The target is a putative transferase from Pseudomonadota, possibly a single domain of it.

Target sequence: MHVTHKSSYNPDGNPLTIGEDVTVGHKVMLHGCTIGNRVLVGMGSILLDGAIVEDDVMIGAGSLVPQNKRLESGYLYLGSPVKQIRPLSDEEEGWVTLFRE

Starting binder sequence: EDRMFSIETVKALLFIPVGADLSFDENGEFKLSSVDGVASEEQLELIRRLLREEGLDRMRENDKRISSRAVRRIFRHFFQ

A model of the two together, with the target as the first chain:
């Protein structure tokens, strides 16, 4: 799933909000979390209630973002549970346009 | 607009979003495997087919590059 427009879902309790230019791979599970702009969520990842994903974040395939975890802008996160791996390169920040086209 | 990605970039484009590990043996033949079972064997075989269409197995080591068009073809099967 690629989201070019902001969207939100509000199941009772924890709303799910997703910003612009968010790319979500197959088999991703999103629960009441907040996702900013220009985010890539790799295949098979799970984002739990209260997680906050700031703008310009990549979450690698098969990752688990725990409840209430905040992922800082500009970084690659990977793992179950996720760890902050490294800053995104300028090239990687441009990957959102690759998926949009 | 087509751009050419280095092999290191292609490895990252397969690993991070898809969970596919691309490597090369001593003969220059590529191997593709699933990290933690995220990508299915069917998905891996599709990627292998597309990479062979690009001629990756016939490129010189220092000349291995994949077009952005080819990468988008691969990703359409996993994100849309």
């Amino acid at each position: 799933m690629h989201v070019t427009h902001k969207s939100s879902y509000n199941p009772d309790g924890n709303p799910l909000t997703i910003g612009e230019d968010v790319t979500v791979g197959h088999k991703v599970m999103l629960h009441g979390c907040t996702i900013g702009n220009r985010v890539l969520v790799g295949m098979g990842s799970i984002l739990l209630d209260g997680a906050i994903v700031e703008d310009d974040v990549m979450i690698g395939a098969g990752s688990l973002v725990p409840q209430n975890k905040r992922l800082e802008s500009g970084y690659l996160y990977l793992g179950s549970p996720v760890k902050q791996i490294r800053p995104l390169s300028d090239e990687e920040e441009g990957w959102v346009t690759l998926f949009r086209e | 607009e087509d751009r050419m990605f280095s092999i290191e970039t292609v490895k990252a484009l397969l690993f991070i979003p898809v969970g596919a590990d691309l490597s090369f043996d001593e003969n220059g033949e590529f191997k593709l495997s699933s990290v933690d079972g995220v990508a299915s064997e069917e998905q891996l075989e599709l990627i292998r087919r597309l990479l062979r269409e690009e001629g990756l197995d016939r490129m010189r080591e220092n000349d291995k590059r994949i077009s952005s068009r080819a990468v988008r073809r691969i990703f359409r099967h996993f994100f849309q």

All structures and changes in binding described here were predicted by calculation, and none was measured.

## Variant 1: L13I

Binder L13, in the first helix, lay against target W95 and L98. Isoleucine was predicted to be harmless, and the parent sequence was retained. I13 kept W95 and exchanged L98 for target M58 and E92, suggesting that leucine's exact shape mattered little.

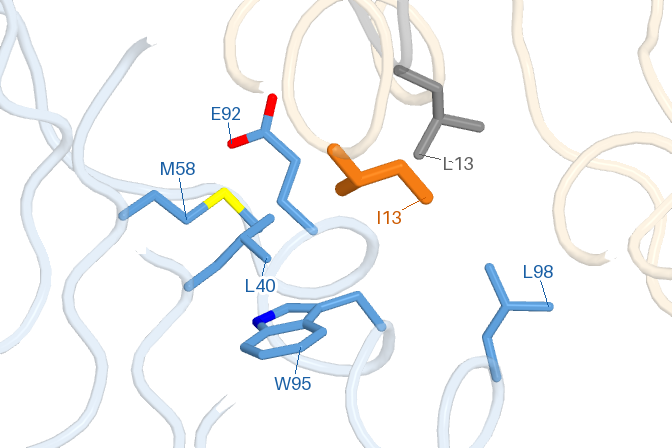
L13I near target M58, E92, W95 and L98, with the old side chain gray, the new one orange and target residues blue. Each close-up shows one of several predicted models, with close polar atoms joined by dashes; a bond that most other predictions lack is treated as absent in the text.

## Variant 2: P17M + D36N

Binder P17, in the first helix, touched target L40 and formed a backbone hydrogen bond with target M43; loop residue D36 had no steady contact. Predicted affinity rose, and both mutations entered the parent sequence. M17 preserved proline's contacts, and N36 stayed off the interface. Flexible methionine may suit this hydrophobic patch better, but its contribution was not isolated.

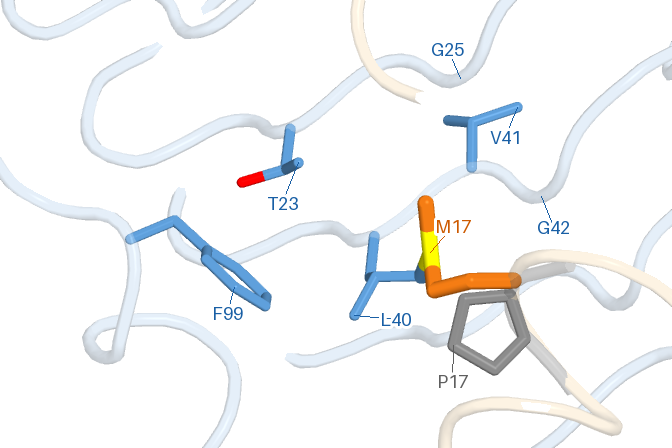
P17M with target L40, V41, G42 and F99.

## Variant 3: Q43D

Binder Q43, in the second helix, only grazed target M43. Aspartate was favored by the calculation and carried forward. Its contact was equally faint, leaving the gain unexplained, although a negative charge might complement target K27.

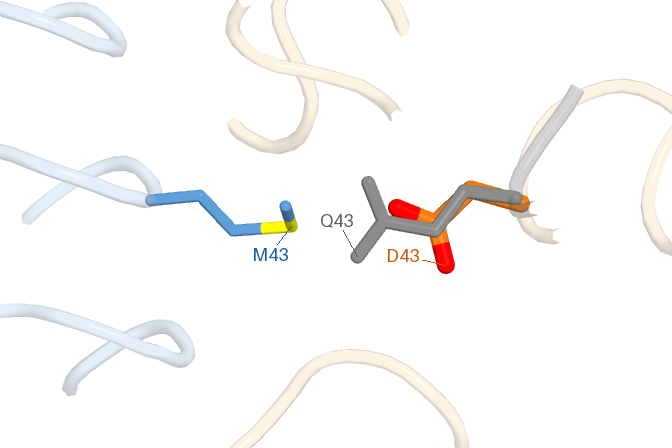
Binder Q43D beside target M43.

## Variant 4: A12R + L13G

Binder A12 and L13 both rested on target W95. The pair was predicted to stabilize the complex and joined the parent sequence. R12 kept W95 and formed salt bridges with target E91 and E92, despite the like charge of nearby target R86. G13 hardly reached W95, while binder I16 gained contact with it. Arginine plausibly suited the acidic helix and glycine may have made room, but neither was tested alone.

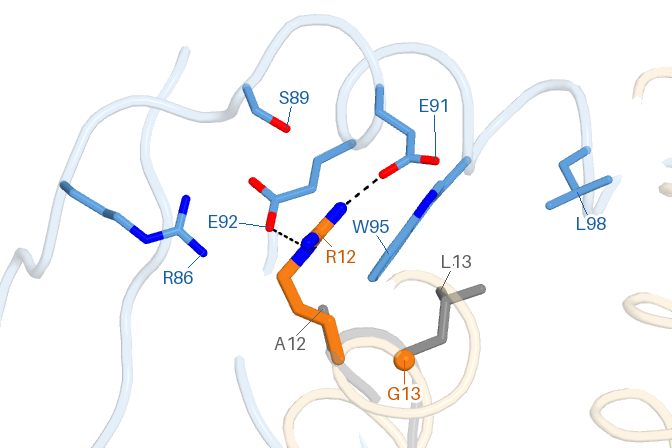
A12R + L13G with target R86, E91, E92 and W95.

## Variant 5: F5Y + R76M + Q80D

Binder F5, in the opening loop, touched target L98, and R76, in the third helix, had no steady partner. Terminal Q80 hydrogen-bonded to the backbone of target V24 and G25 and lay against H26. The mutations were predicted to be tolerated, without displacing the parent sequence. Y5 kept L98, M76 made no lasting contact, and D80 held the V24 bond while engaging target M1 and H26. Preserving the L98 and V24 contacts may have been enough.

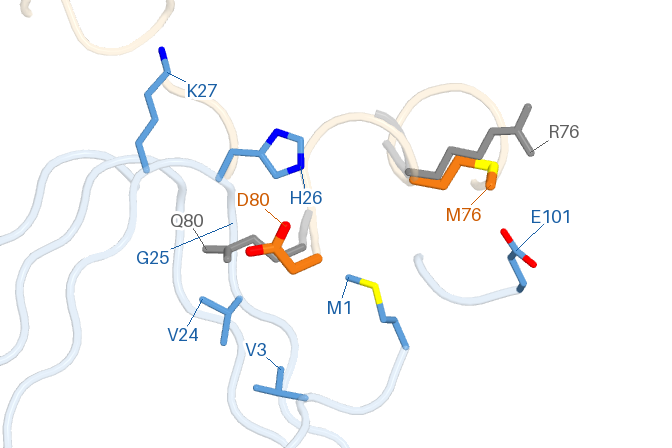
Q80D and R76M with target M1, V24, G25, H26 and E101.

## Variant 6: L14V + V18L

In the binder's first helix, L14 had no steady target contact and V18 touched target M43. Predicted affinity fell, and the pair was dropped. V14 remained off the interface and L18 still met M43, but binder I16 lost target W95, and M17 lost G42 and M58 while gaining W95. The helix may have shifted; valine's weaker helical preference is one possible cause.

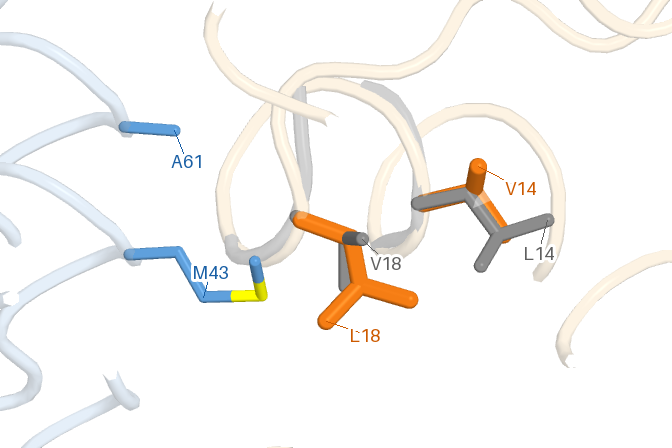
V18L and L14V with target M43 and A61.

## Variant 7: R72Y + H77Y

In the binder's third helix, R72 lay along target L98 and E101 and hydrogen-bonded to their backbone, while H77 brushed target H26. The variant was predicted to be highly damaging and was discarded. Y72 touched target F99 instead, and Y77 made a backbone hydrogen bond to H26. Binder R12 and I16 both lost W95. Tyrosine probably could not replace arginine's hold on the target's C-terminal end, though Y77 may also have contributed.

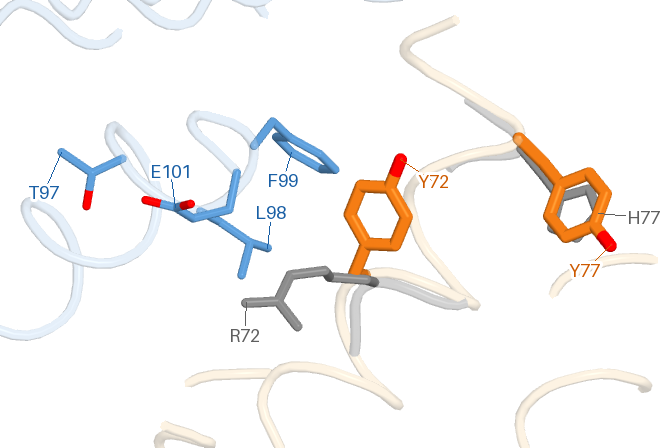
R72Y + H77Y with target L98, F99 and E101.

## Variant 8: F5E + I16L + F75L

Binder F5 touched target L98, and F75, in the third helix, touched F99. Binder I16 contacted target M58, L76 and W95 and made a backbone hydrogen bond with A61. Predicted affinity was essentially unchanged, so the parent sequence stood. E5 gave up L98 and sat near the like-charged target E91, while L75 moved onto L98. L16 exchanged W95 for target L78, and binder M17 picked up W95. These replacement contacts may have offset the losses.

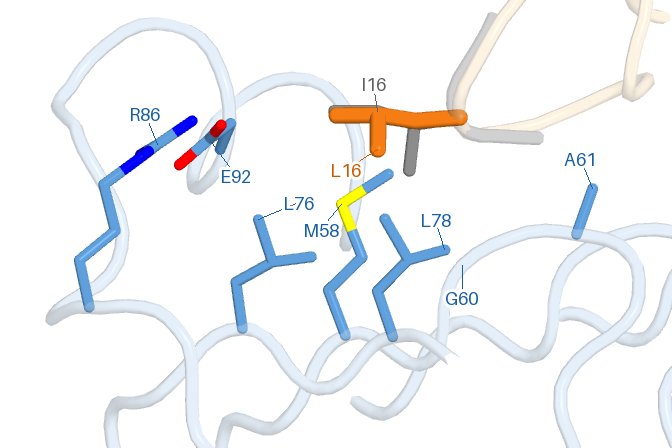
I16L with target M58, A61, L76 and L78.

## Variant 9: I16V + F75L

Binder I16 spanned target M58, L76 and W95, and F75 rested on F99. This pair was strongly disfavored by the calculation and set aside. L75 kept F99. V16 retained M58, L76 and the A61 bond but lost W95 without gaining L78, as leucine had. Valine may be too short for this site, although the effect of F75L could not be separated.

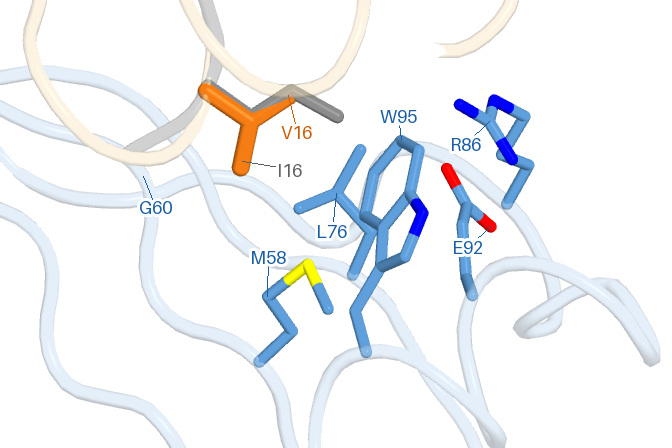
I16V with target M58, L76 and W95.

## Variant 10: T9H + S40E

Binder T9, in the first helix, touched and hydrogen-bonded to target E91; loop residue S40 skimmed target K27. The mutations were predicted to be very harmful and were not kept. H9 still bonded to E91, and E40 formed a salt bridge with K27, but binder R12 lost target W95 and I16 lost M58. The bulkier histidine may have displaced the helix, a cost the new salt bridge apparently did not repay.

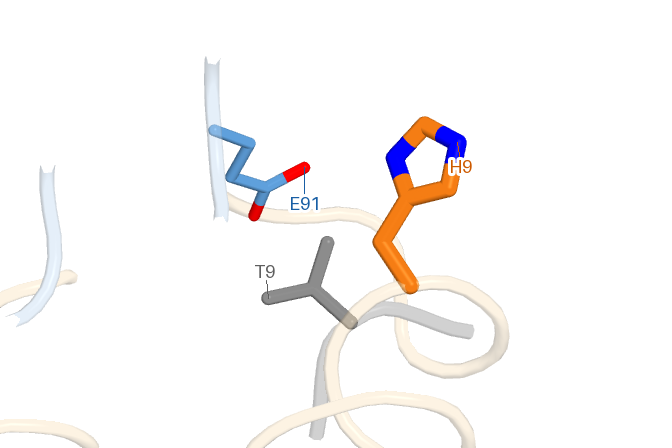
T9H beside target E91, with the old binder overlaid on the new pose.

## Variant 11: R12W + R76Y

Binder R12 paired with target E91 and E92 and leaned on W95, whereas R76 had no steady contact. Predicted affinity fell sharply, leaving the parent sequence in place. W12 touched target M58, E92 and W95 and hydrogen-bonded to E92, and Y76 reached F99. The salt bridges disappeared, however, and binder I16 lost W95. Extra aromatic surface seemed a poor substitute for positive charge beside the acidic helix.

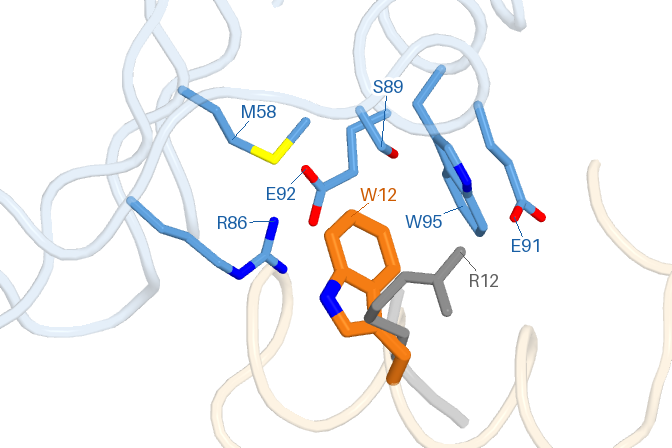
R12W with target M58, E91, E92 and W95.

## Variant 12: F78Y + Q80N

Binder F78, in the third helix, touched target M43 and shared a backbone hydrogen bond with H26; Q80 bonded to the backbone of target V24 and G25. The pair was predicted to destabilize the complex greatly and was rejected. Y78 kept its contacts, but N80 lost those bonds and only brushed target M1, H2 and H26. Binder F79 also left target F99. Since the similarly short D80 had been tolerated, a dislodged tail seemed a likelier explanation than side-chain length.

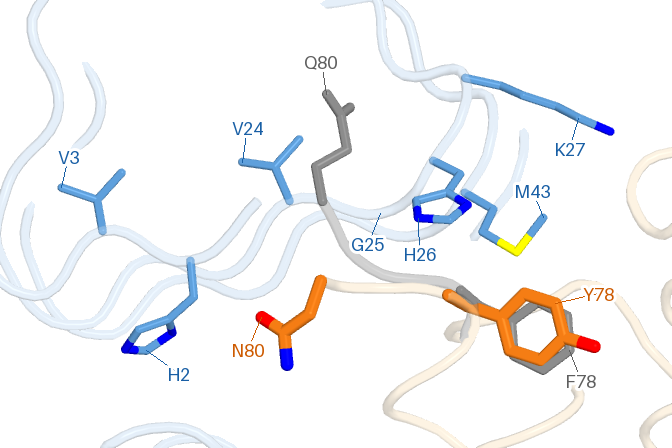
Q80N and F78Y with target H2, V24, G25, H26 and M43.

## Variant 13: F75L

Binder F75 sat against target F99. On its own, leucine was predicted to be harmful, and phenylalanine stayed. L75 still reached F99, but binder F5 lost target L98 and I16 lost W95. The aromatic ring probably seated the binder better against this helix, which suggests that the accompanying mutations in variant 8 had compensated for its removal.

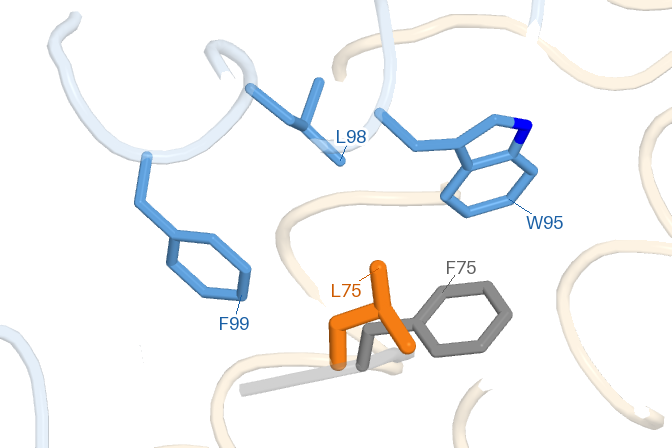
F75L with target W95, L98 and F99.

## Variant 14: V18L + S68A + H77P

Binder V18 touched target M43, while S68 and H77, in the third helix, made only glancing contact with target L98 and H26, respectively. The combination was predicted to be advantageous and became the parent sequence. Each new residue kept much the same contact; binder M17 gained target W95, and V38 gained a backbone hydrogen bond to K27. Alanine may have steadied the helix and proline shaped its end, but no mutation could be credited individually. The result suggested that L18 need not have caused the loss in variant 6.

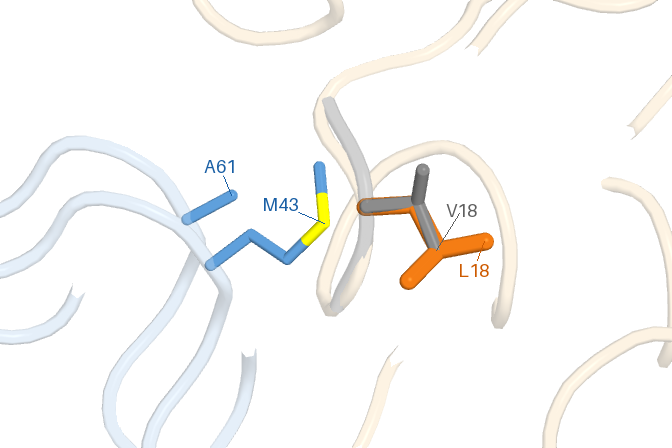
V18L with target M43 and A61.

## Variant 15: E1S + T9A

Binder E1, at the N-terminus, had no steady contact, and T9 hydrogen-bonded to target E91. The calculation was indifferent to the pair, which was not adopted. S1 stayed free, A9 only grazed target E91 and W95, and binder R12 lost its E92 salt bridge. Binder F5 moved from target L98 to W95, and F79 gained L40. Threonine's hydrogen bond therefore appeared dispensable here.

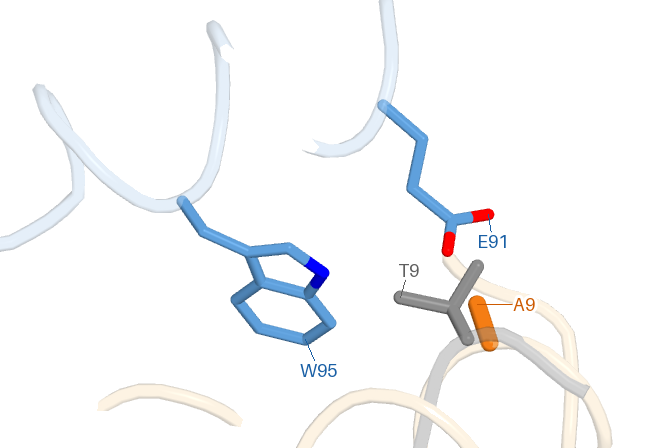
T9A with target E91 and W95.

## Variant 16: T9A + V71M + F75L

Binder T9 bonded to target E91, while V71 and F75, in the third helix, touched target L98 and F99, respectively. Predicted affinity declined, and the parent sequence remained. A9 and M71 still met their partners, but L75 scarcely reached L98 or F99. With T9A previously tolerated and F75L predicted to be harmful alone, the missing ring was the likeliest cause.

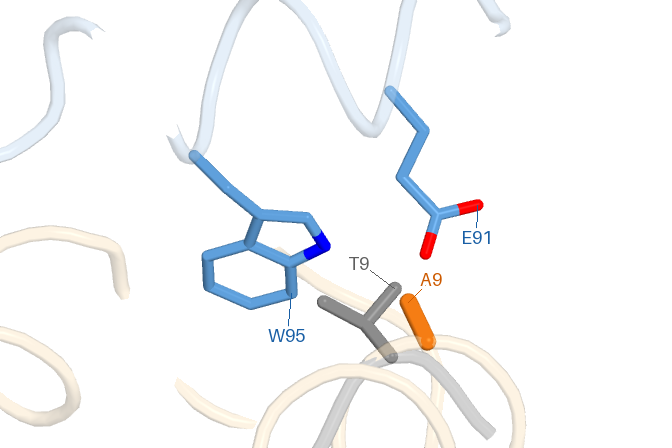
T9A near target E91 and W95.

## Variant 17: K11E + F75L

Binder K11, in the first helix, had no steady target contact, and F75 lay on target F99. The variant was predicted to be severely damaging and was discarded. E11 made no lasting contact, L75 kept F99, and binder M17 lost target M58. The contacts did not explain so large a drop; reversing a charge near the acidic target helix may have compounded the cost of F75L.

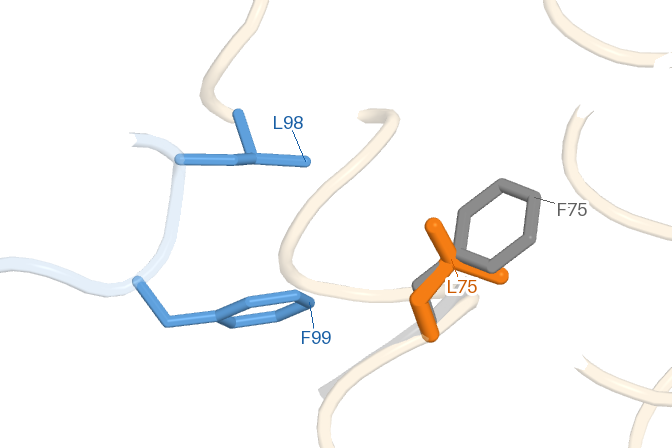
F75L with target L98 and F99.

## Variant 18: L18M + P77A

Binder L18 touched target M43, and P77 lightly brushed target H26. The pair was heavily disfavored by the calculation and not carried forward. M18 and A77 kept those contacts, but binder V38 lost its hydrogen bond to target K27, and Q80 lost its backbone bond to V24. Removing proline may have loosened the tail, though methionine could share responsibility.

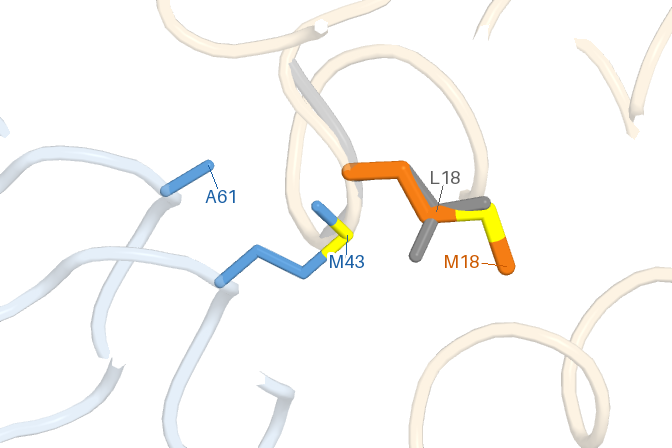
L18M with target M43 and A61.

## What the predictions favor

Variant 14 was the best overall, with a confidently modelled interface and predicted binding far better than that of the start. It carried A12R + L13G + P17M + V18L + D36N + Q43D + S68A + H77P.

Final binder sequence: EDRMFSIETVKRGLFIMLGADLSFDENGEFKLSSVNGVASEEDLELIRRLLREEGLDRMRENDKRISARAVRRIFRPFFQ

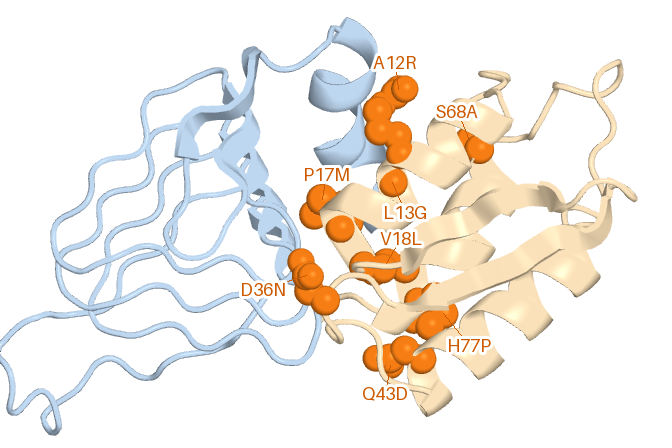
The final complex, with the target pale blue, the binder pale orange and side chains that differ from the start as orange spheres.

The predictions favor hydrophobic coverage of target L40, M43, M58, L76, W95, L98 and F99. On the binder's first helix, that means isoleucine or perhaps leucine at 16, methionine at 17 and leucine at 18, with backbone hydrogen bonds from 16 and 17 to target A61 and M43. On the third helix, it means phenylalanine at 75, followed by F78 and the tail's F79.

Around this core, the calculation favors binder R12 facing target E91 and E92, R72 along L98 and E101, and D43, which formed a salt bridge with target K27 in the final model. It also favors a tail, following P77, that holds backbone bonds to target V24 and H26. Small residues suffice at binder positions 9 and 13, and position 5 appears permissive.

F75L is the clearest mutation to avoid, having been predicted to be harmful alone. On the weaker evidence of combined mutations, the predictions also argue against histidine at binder position 9, glutamate at 11, aromatics at 12 or 72, valine at 16, and changes that detach the tail from target V24.